# Substitutions in a minibinder against a Sphingobacterium SCO family protein

The starting design is a 63-residue minibinder that rests its first helix and the following loop against an SCO family protein from Sphingobacterium. All structures and effects described here are computed, each effect reflecting how a modelled interface is rated, and none is measured.

Target sequence: MQSFKFLRASLLLFSISVFHSCINQNKDKDDLPIMGEKEIVLVEKDGKKANDTIYHTIPAFRFVDQDSVWVSNEDVADKIYLADFFFTRCPTICPLLAKNMLIIAKEFEHEKRFVILSHTIDDKHDTPTVLRDYAKKVGAPLNWRFLNGPQNAVYKIAGKEGYFSYAEENPDVPGGFDHSGAFTLVDTKGHVRGVYDGTNEEDTKKAIVDIRKLLTQL

Starting binder sequence: MKKVTFSQAFDAVVALQKERGGGVVFYYSADYPNILSSEDVKEELSQYPEDIAKEILEKLEEL

In silico complex, binder last:
Amino acid sequence: MQSFKFLRASLLLFSISVFHSCINQNKDKDDLPIMGEKEIVLVEKDGKKANDTIYHTIPAFRFVDQDSVWVSNEDVADKIYLADFFFTRCPTICPLLAKNMLIIAKEFEHEKRFVILSHTIDDKHDTPTVLRDYAKKVGAPLNWRFLNGPQNAVYKIAGKEGYFSYAEENPDVPGGFDHSGAFTLVDTKGHVRGVYDGTNEEDTKKAIVDIRKLLTQL
Amino acid sequence: MKKVTFSQAFDAVVALQKERGGGVVFYYSADYPNILSSEDVKEELSQYPEDIAKEILEKLEEL
Repeated sequence: MQSFKFLRASLLLFSISVFHSCINQNKDKDDLPIMGEKEIVLVEKDGKKANDTIYHTIPAFRFVDQDSVWVSNEDVADKIYLADFFFTRCPTICPLLAKNMLIIAKEFEHEKRFVILSHTIDDKHDTPTVLRDYAKKVGAPLNWRFLNGPQNAVYKIAGKEGYFSYAEENPDVPGGFDHSGAFTLVDTKGHVRGVYDGTNEEDTKKAIVDIRKLLTQL
Repeated sequence: MKKVTFSQAFDAVVALQKERGGGVVFYYSADYPNILSSEDVKEELSQYPEDIAKEILEKLEEL
């Protein structure tokens, strides 16, 4: 018993039909959109016009990890990476965020082209030594780096100029800091390719699928 | 609300995240124009659950 869709054939040229790879399904599978703004610039070379598109790109950063090692954009230029924001004294969502991030970290712990960059938003308390103890407590694999940097730089890269997350001091919330529970997926060109709810297990599964998709395109 | 910029969309989503204590993430595909028409706003918001989309629209009207 075969089923076929005559209506679709009339739009695209009906063929005998056996297995139409639905073009739409393949396009959706292969397309992981770039997030953020774009700028189209007209470039002229030898009298020929050409459009060039400049996408939102993670700005330059240089922070220190839990082992007092500097980490910058150069250290991740050949990698797909996930970024998030936390602090070690977070009483609310951070245990769940850490659990879900650990699932992702373990899935890719032997993949050298993938890393996780978790930024503390409490730079004064979460020194490299405190971050190292935290990494041990959450059972973090080596592909999971915990970063400390100046508050103004971390808050700026968290927001609309960087990862499409947020972080702020707020004395009215538990722990004194407020932040998004978002995980942000960044490709080797510094483009944001996904933003996920780090408290959501289905979003964790989606992030894993999307990380694999980007890895296959390297 | 006729046109929505990237910054307005981001600020609306952040405002909603703060009110709900999480559970909403920012989404703004580069496939859309940097300044959204009313039709583009409707399409962009369809990526969210209906109740979230309604709340984002309300935040956009406030900004």

On binder helix 1, F6 and F10 lie against target K160 and F164, while S7 and D11 make polar contacts with K160. Further along, V14, Q17 and K18 gather around target Y166. The binder loop, from V25 to N34, passes target V195 to D197 and then runs beside target I34 to K38. Each design is compared with its parent, the best design so far.

Design 1. D11->R/F26->I is predicted to impair binding severely. In the parent, helix residue D11 forms a salt bridge with target K160, and loop residue F26 lies against target F164. The variant has no reliable pose. Arginine would bring like charges together and isoleucine would remove an aromatic contact, so either could be responsible.

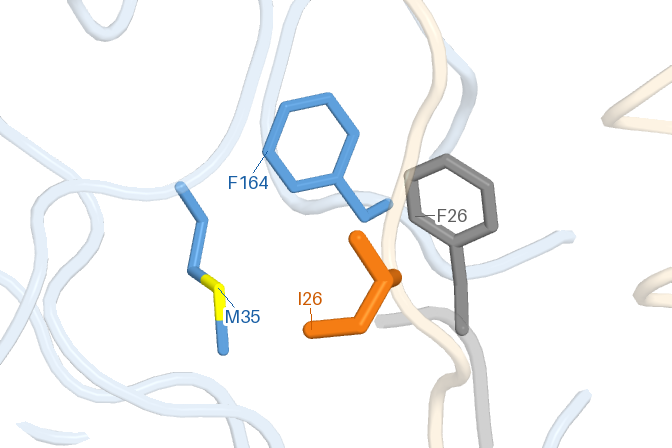
F26->I overlaid on the parent's pose, with the old side chain in gray, the new one in orange, and target M35 and F164 in blue. Here and below, any dashes link polar atoms that lie close in one sampled model; a bond that most other predictions lack is treated as absent in the text.

Design 2. With N34->E, predicted affinity falls. In the binder loop, N34 rests on target E37 and hydrogen-bonds to the backbone of K38, whereas glutamate only grazes both. The binder shifts, losing the backbone bond from Y28 to target G36 and the contact of A30 with target Y55. A neutral amide probably suits this spot better than a negative charge beside E37.

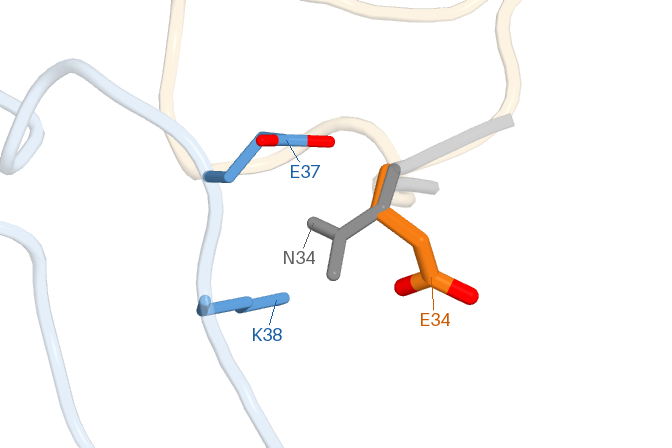
N34->E beside target E37 and K38.

Design 3. S7->Y/F10->D/A30->L/N34->D lowers predicted affinity sharply. The parent's S7 hydrogen-bonds to target K160, F10 covers target G159, K160 and F164, and A30 and N34 hold the loop near target K38. The variant cannot be placed with confidence. Putting a charge where the F10 ring sat is a plausible cost, but the four effects cannot be separated.

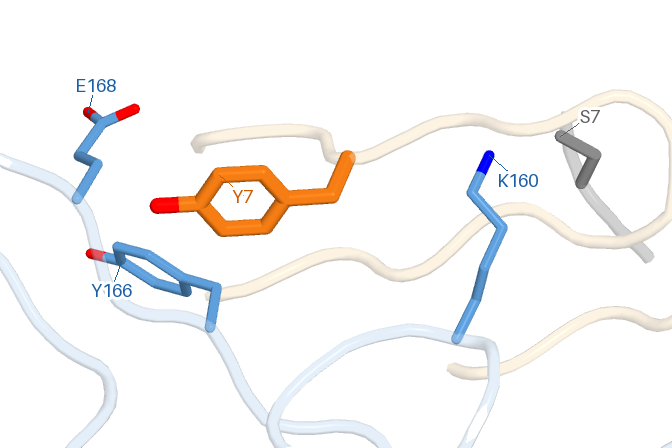
S7->Y overlaid on the parent's pose, with target K160, Y166 and E168.

Design 4. Predicted affinity falls steeply with S7->Y/F10->V. Both helix positions contact target K160 in the parent, and no dependable pose emerges for the variant. Valine is hydrophobic but may be too short to replace the ring against target F164, while tyrosine is probably too long to reproduce the serine's hydrogen bond.

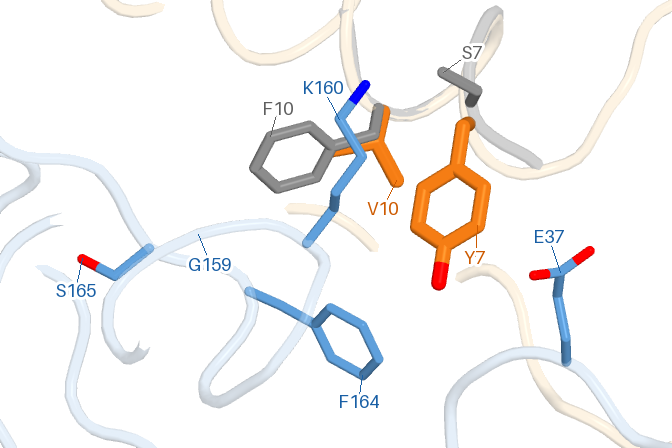
S7->Y/F10->V overlaid on the parent's pose, near target G159, K160 and F164.

Design 5. V14->L/K18->Y is predicted to impair binding. In the parent, both helix residues touch target Y166, and K18 pairs with target E168. Tyrosine cannot form that salt bridge, which may explain the decline, although the variant's placement is too uncertain to show its contacts.

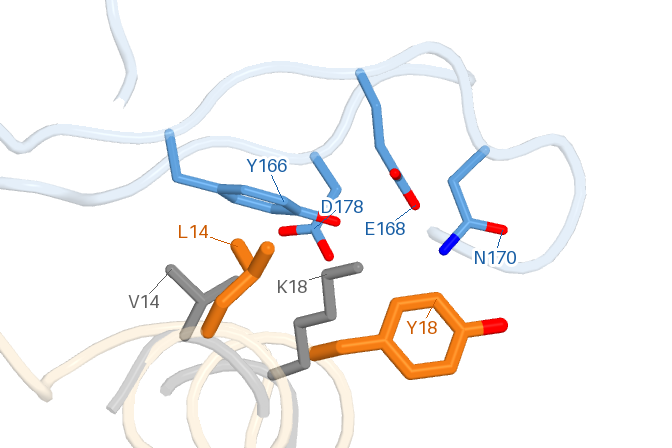
V14->L/K18->Y with target Y166, E168, N170 and D178.

Design 6. For D11->R/Q17->A/D31->E/N34->D, the predicted loss of affinity is large. The parent uses D11 to pair with target K160, Q17 to contact target Y166 and N34 to bond to the target backbone, while D31 merely brushes target P33 and K38. The variant lacks a trustworthy pose. Charge repulsion near target K160 and E37 may contribute, but no substitution is isolated.

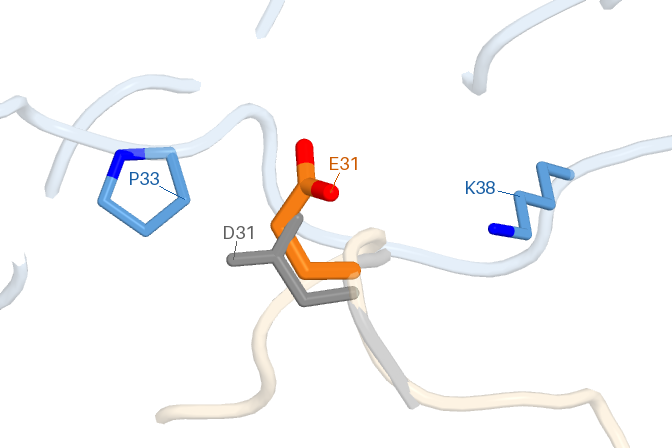
D31->E near target P33 and K38.

Design 7. Y27->Q leaves predicted affinity essentially unchanged. The loop tyrosine lies against target M35, whereas glutamine hydrogen-bonds to the backbone of target V195. One contact appears to offset the other, suggesting that a ring is not essential here. The starting design remains the parent.

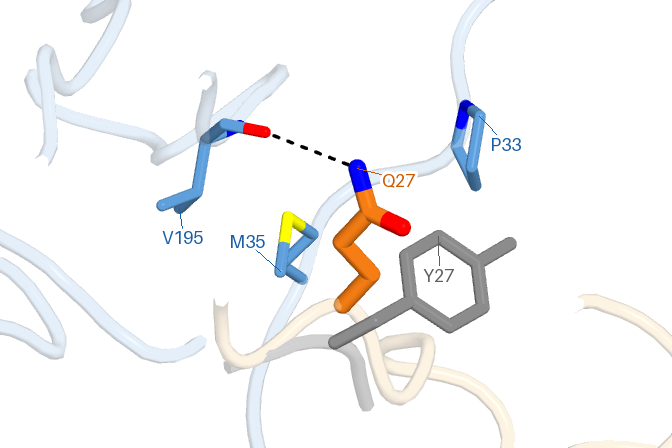
Y27->Q among target P33, M35 and V195.

Design 8. Predicted affinity drops with F6->Y/F10->M/F26->S/Y32->S. The parent's F6, F10 and F26 all meet target F164, and Y32 makes a backbone hydrogen bond to target K38. Thinning the aromatic cluster around F164 is a reasonable explanation, but the variant has no secure pose to confirm it.

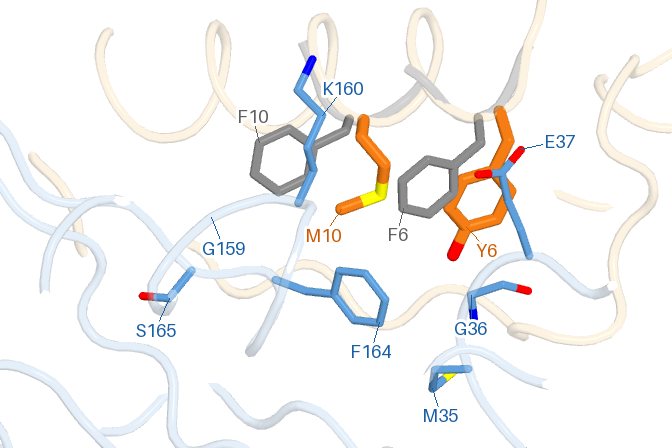
F6->Y/F10->M overlaid on the parent's pose, with target G36, E37, K160 and F164.

Design 9. V14->E/Y28->F is predicted to improve binding. On the helix, E14 keeps the valine's contact with target Y166. In the loop, F28 loses the backbone bond to target G36 and only skims M35. As the pose shifts, binder S7 gains a backbone hydrogen bond to target E37, F26 reaches target M35, and Y27 trades M35 for a hydrogen bond to target D203. The K18 salt bridge and the contact of V25 with target V195 are lost. This mixed exchange does not clearly explain the gain. Both substitutions pass into the new parent.

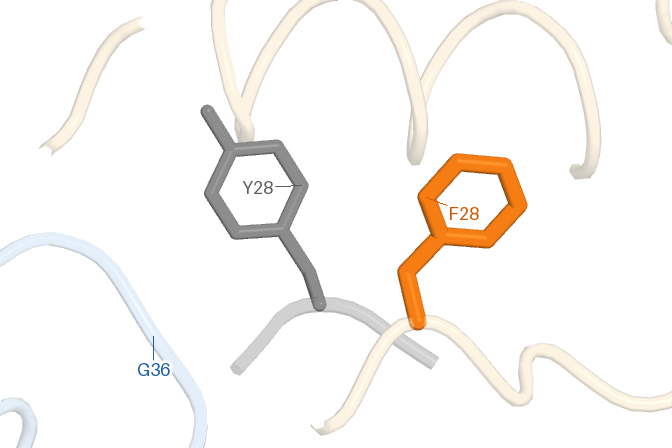
Y28->F beside target G36.

Design 10. With F6->M, predicted affinity rises. The parent's F6 touches target M35, G36, E37 and F164, while methionine keeps only G36 and E37. The binder shifts again: Q17 gains a hydrogen bond to target S180, K18 regains target E168, and V25 exchanges target A182 for V195. The recently gained S7 and F26 contacts disappear. The flexible side chain may help indirectly, by letting the helix settle into better polar contacts. This design becomes the parent.

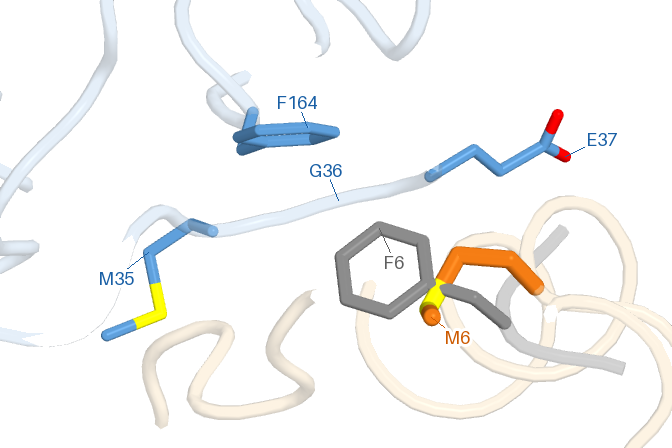
F6->M with target M35, G36, E37 and F164.

Design 11. M6->L/F10->I is predicted to impair binding greatly. Leucine preserves the contacts with target G36 and E37, but isoleucine keeps only K160 and F164, losing G159. Along the helix, S7, E14 and Q17 lose their respective links to target K160, Y166 and S180, and new contacts from Q17 and F26 do not compensate. The branched side chains may seat the whole helix less well.

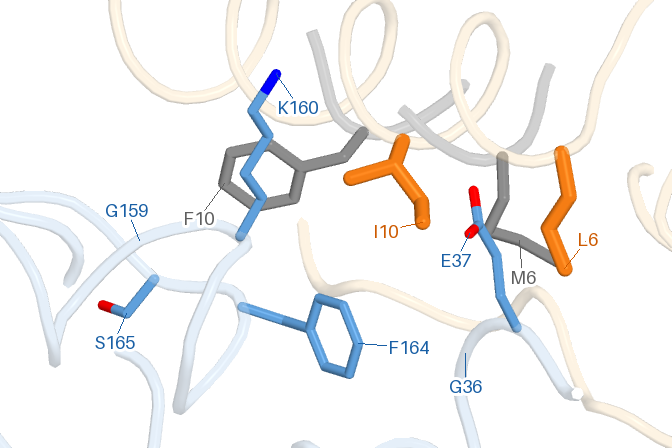
M6->L/F10->I with target G36, E37, G159, K160 and F164.

Design 12. Q17->K brings a large fall in predicted affinity. Lysine still lies against target Y166 and adds a backbone hydrogen bond to it, but the glutamine's bond to target S180 is gone. Elsewhere, binder F26 leaves target F164, while S7 and Y27 gain contacts. The neutral amide seems to fit beside S180 in a way that a longer, charged side chain does not.

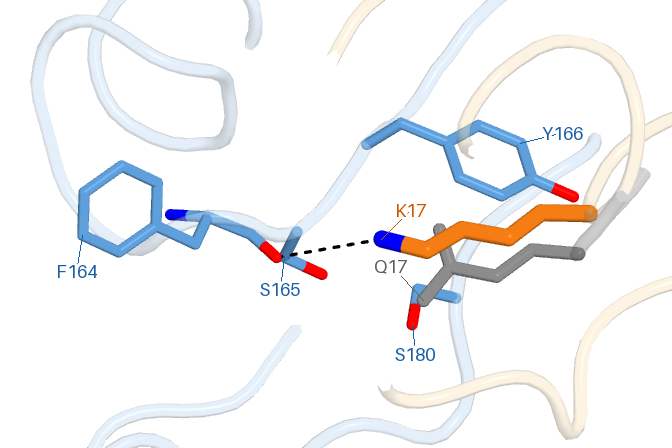
Q17->K near target F164, S165, Y166 and S180.

Design 13. Predicted affinity rises with M6->F/F10->Y/E14->V/I56->L. Y10 retains the ring's contacts with target G159, K160 and F164 and adds a hydrogen bond to the backbone of S165. Positions 6 and 14 return to their starting residues without changing partners, and position 56, in helix 3, has no persistent target contact before or after. Binder Y27 also regains target M35. The tyrosine hydroxyl is a plausible contributor, though its effect is not isolated. All four substitutions are carried forward.

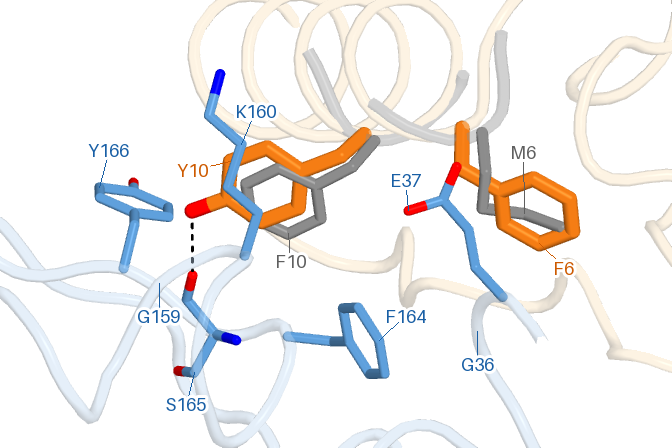
M6->F/F10->Y with target G36, E37, K160, F164 and S165.

Design 14. F6->S/S7->E/V14->S/V25->N is predicted to weaken binding substantially. In the parent, F6 covers target G36 and E37, S7 bonds to target K160, V14 meets target Y166, and V25 sits on the target strand from V195 to D197. The variant's position is unresolved. Replacing three hydrophobic side chains with small polar ones probably removes much of this packing.

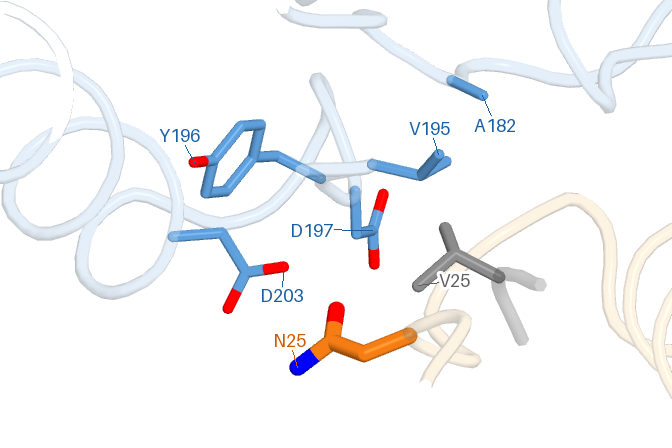
V25->N with target A182, V195, Y196, D197 and D203.

Design 15. With F6->M/Y10->L/V25->M/F28->I, predicted affinity falls sharply. L10 touches only target F164, giving up G159, K160 and the bond to S165. M25 retains target V195 and Y196 but loses D197, and binder S29 leaves target M35. M6 and I28 keep their predecessors' contacts, which points tentatively to positions 10 and 25.

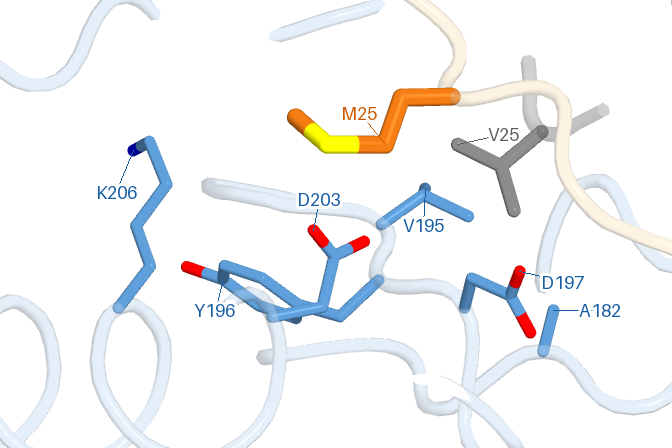
V25->M near target V195, Y196 and D197.

Design 16. Q17->I/Y27->M is predicted to impair binding severely. Isoleucine stays against target Y166 but has no side-chain group to bond with S180. Methionine leaves the tyrosine's place on target M35 and scarcely reaches V195. Binder F28 and A30 both lose backbone bonds to target G36, and A30 no longer packs against target K38. The result agrees with the sensitivity of position 17 in design 12, although the loosened loop may also matter.

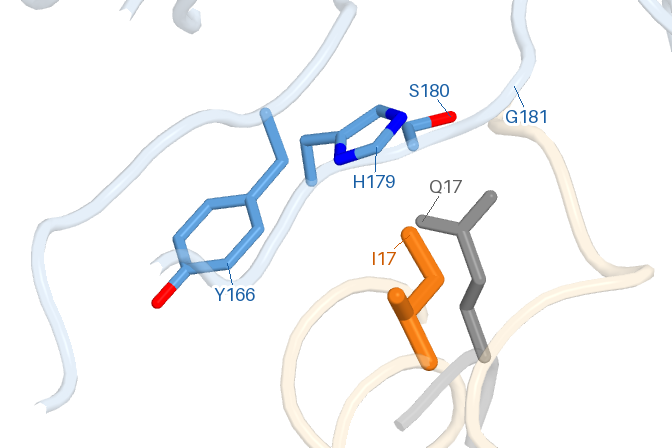
Q17->I with target Y166, H179, S180 and G181.

Design 13 is the best overall, with a confidently modelled interface and far higher predicted affinity than the starting design. Because positions 6 and 14 revert, its net substitutions are F10->Y/Y28->F/I56->L.

Final binder sequence: MKKVTFSQAYDAVVALQKERGGGVVFYFSADYPNILSSEDVKEELSQYPEDIAKELLEKLEEL

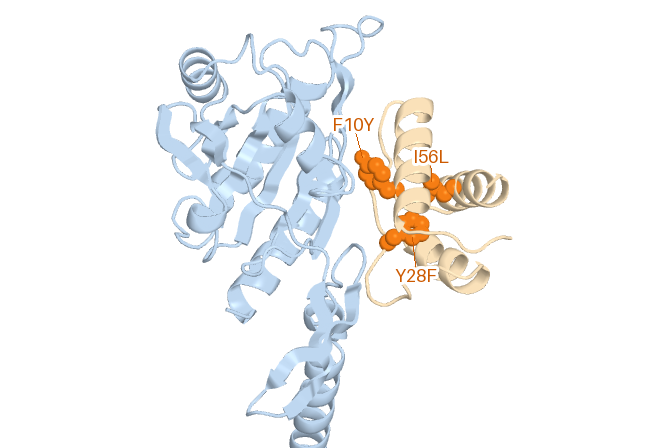
The final complex, with the target in pale blue, the binder in pale orange, and side chains that differ from the start as orange spheres.

On binder helix 1, the predictions favor an aromatic ring at position 10 against target G159, K160 and F164, with tyrosine also reaching the S165 backbone. They favor glutamine at position 17, where it lies against target Y166 and bonds to S180. S7 and D11 complement target K160, and K18 pairs with target E168, although none of these is tested alone. Position 6 accommodates phenylalanine or methionine, and position 14 valine or glutamate, depending on the surrounding sequence.

In the binder loop, the favored arrangement has a compact valine at 25 on the target strand, phenylalanine at 26 against target F164, and a neutral asparagine at 34. Positions 28 and 30 pair with the target's main chain around G36 through their own backbones, and position 27 tolerates glutamine as well as tyrosine.

The clearest changes to avoid are lysine at 17 and glutamate at 34, each of which lowers predicted affinity on its own. With less certainty, since the evidence comes from combined substitutions, the predictions also disfavor nonaromatic residues at 10 or 26, loss of the complementary charges at 11 and 18, and small polar residues at the packing positions 6, 14 and 25.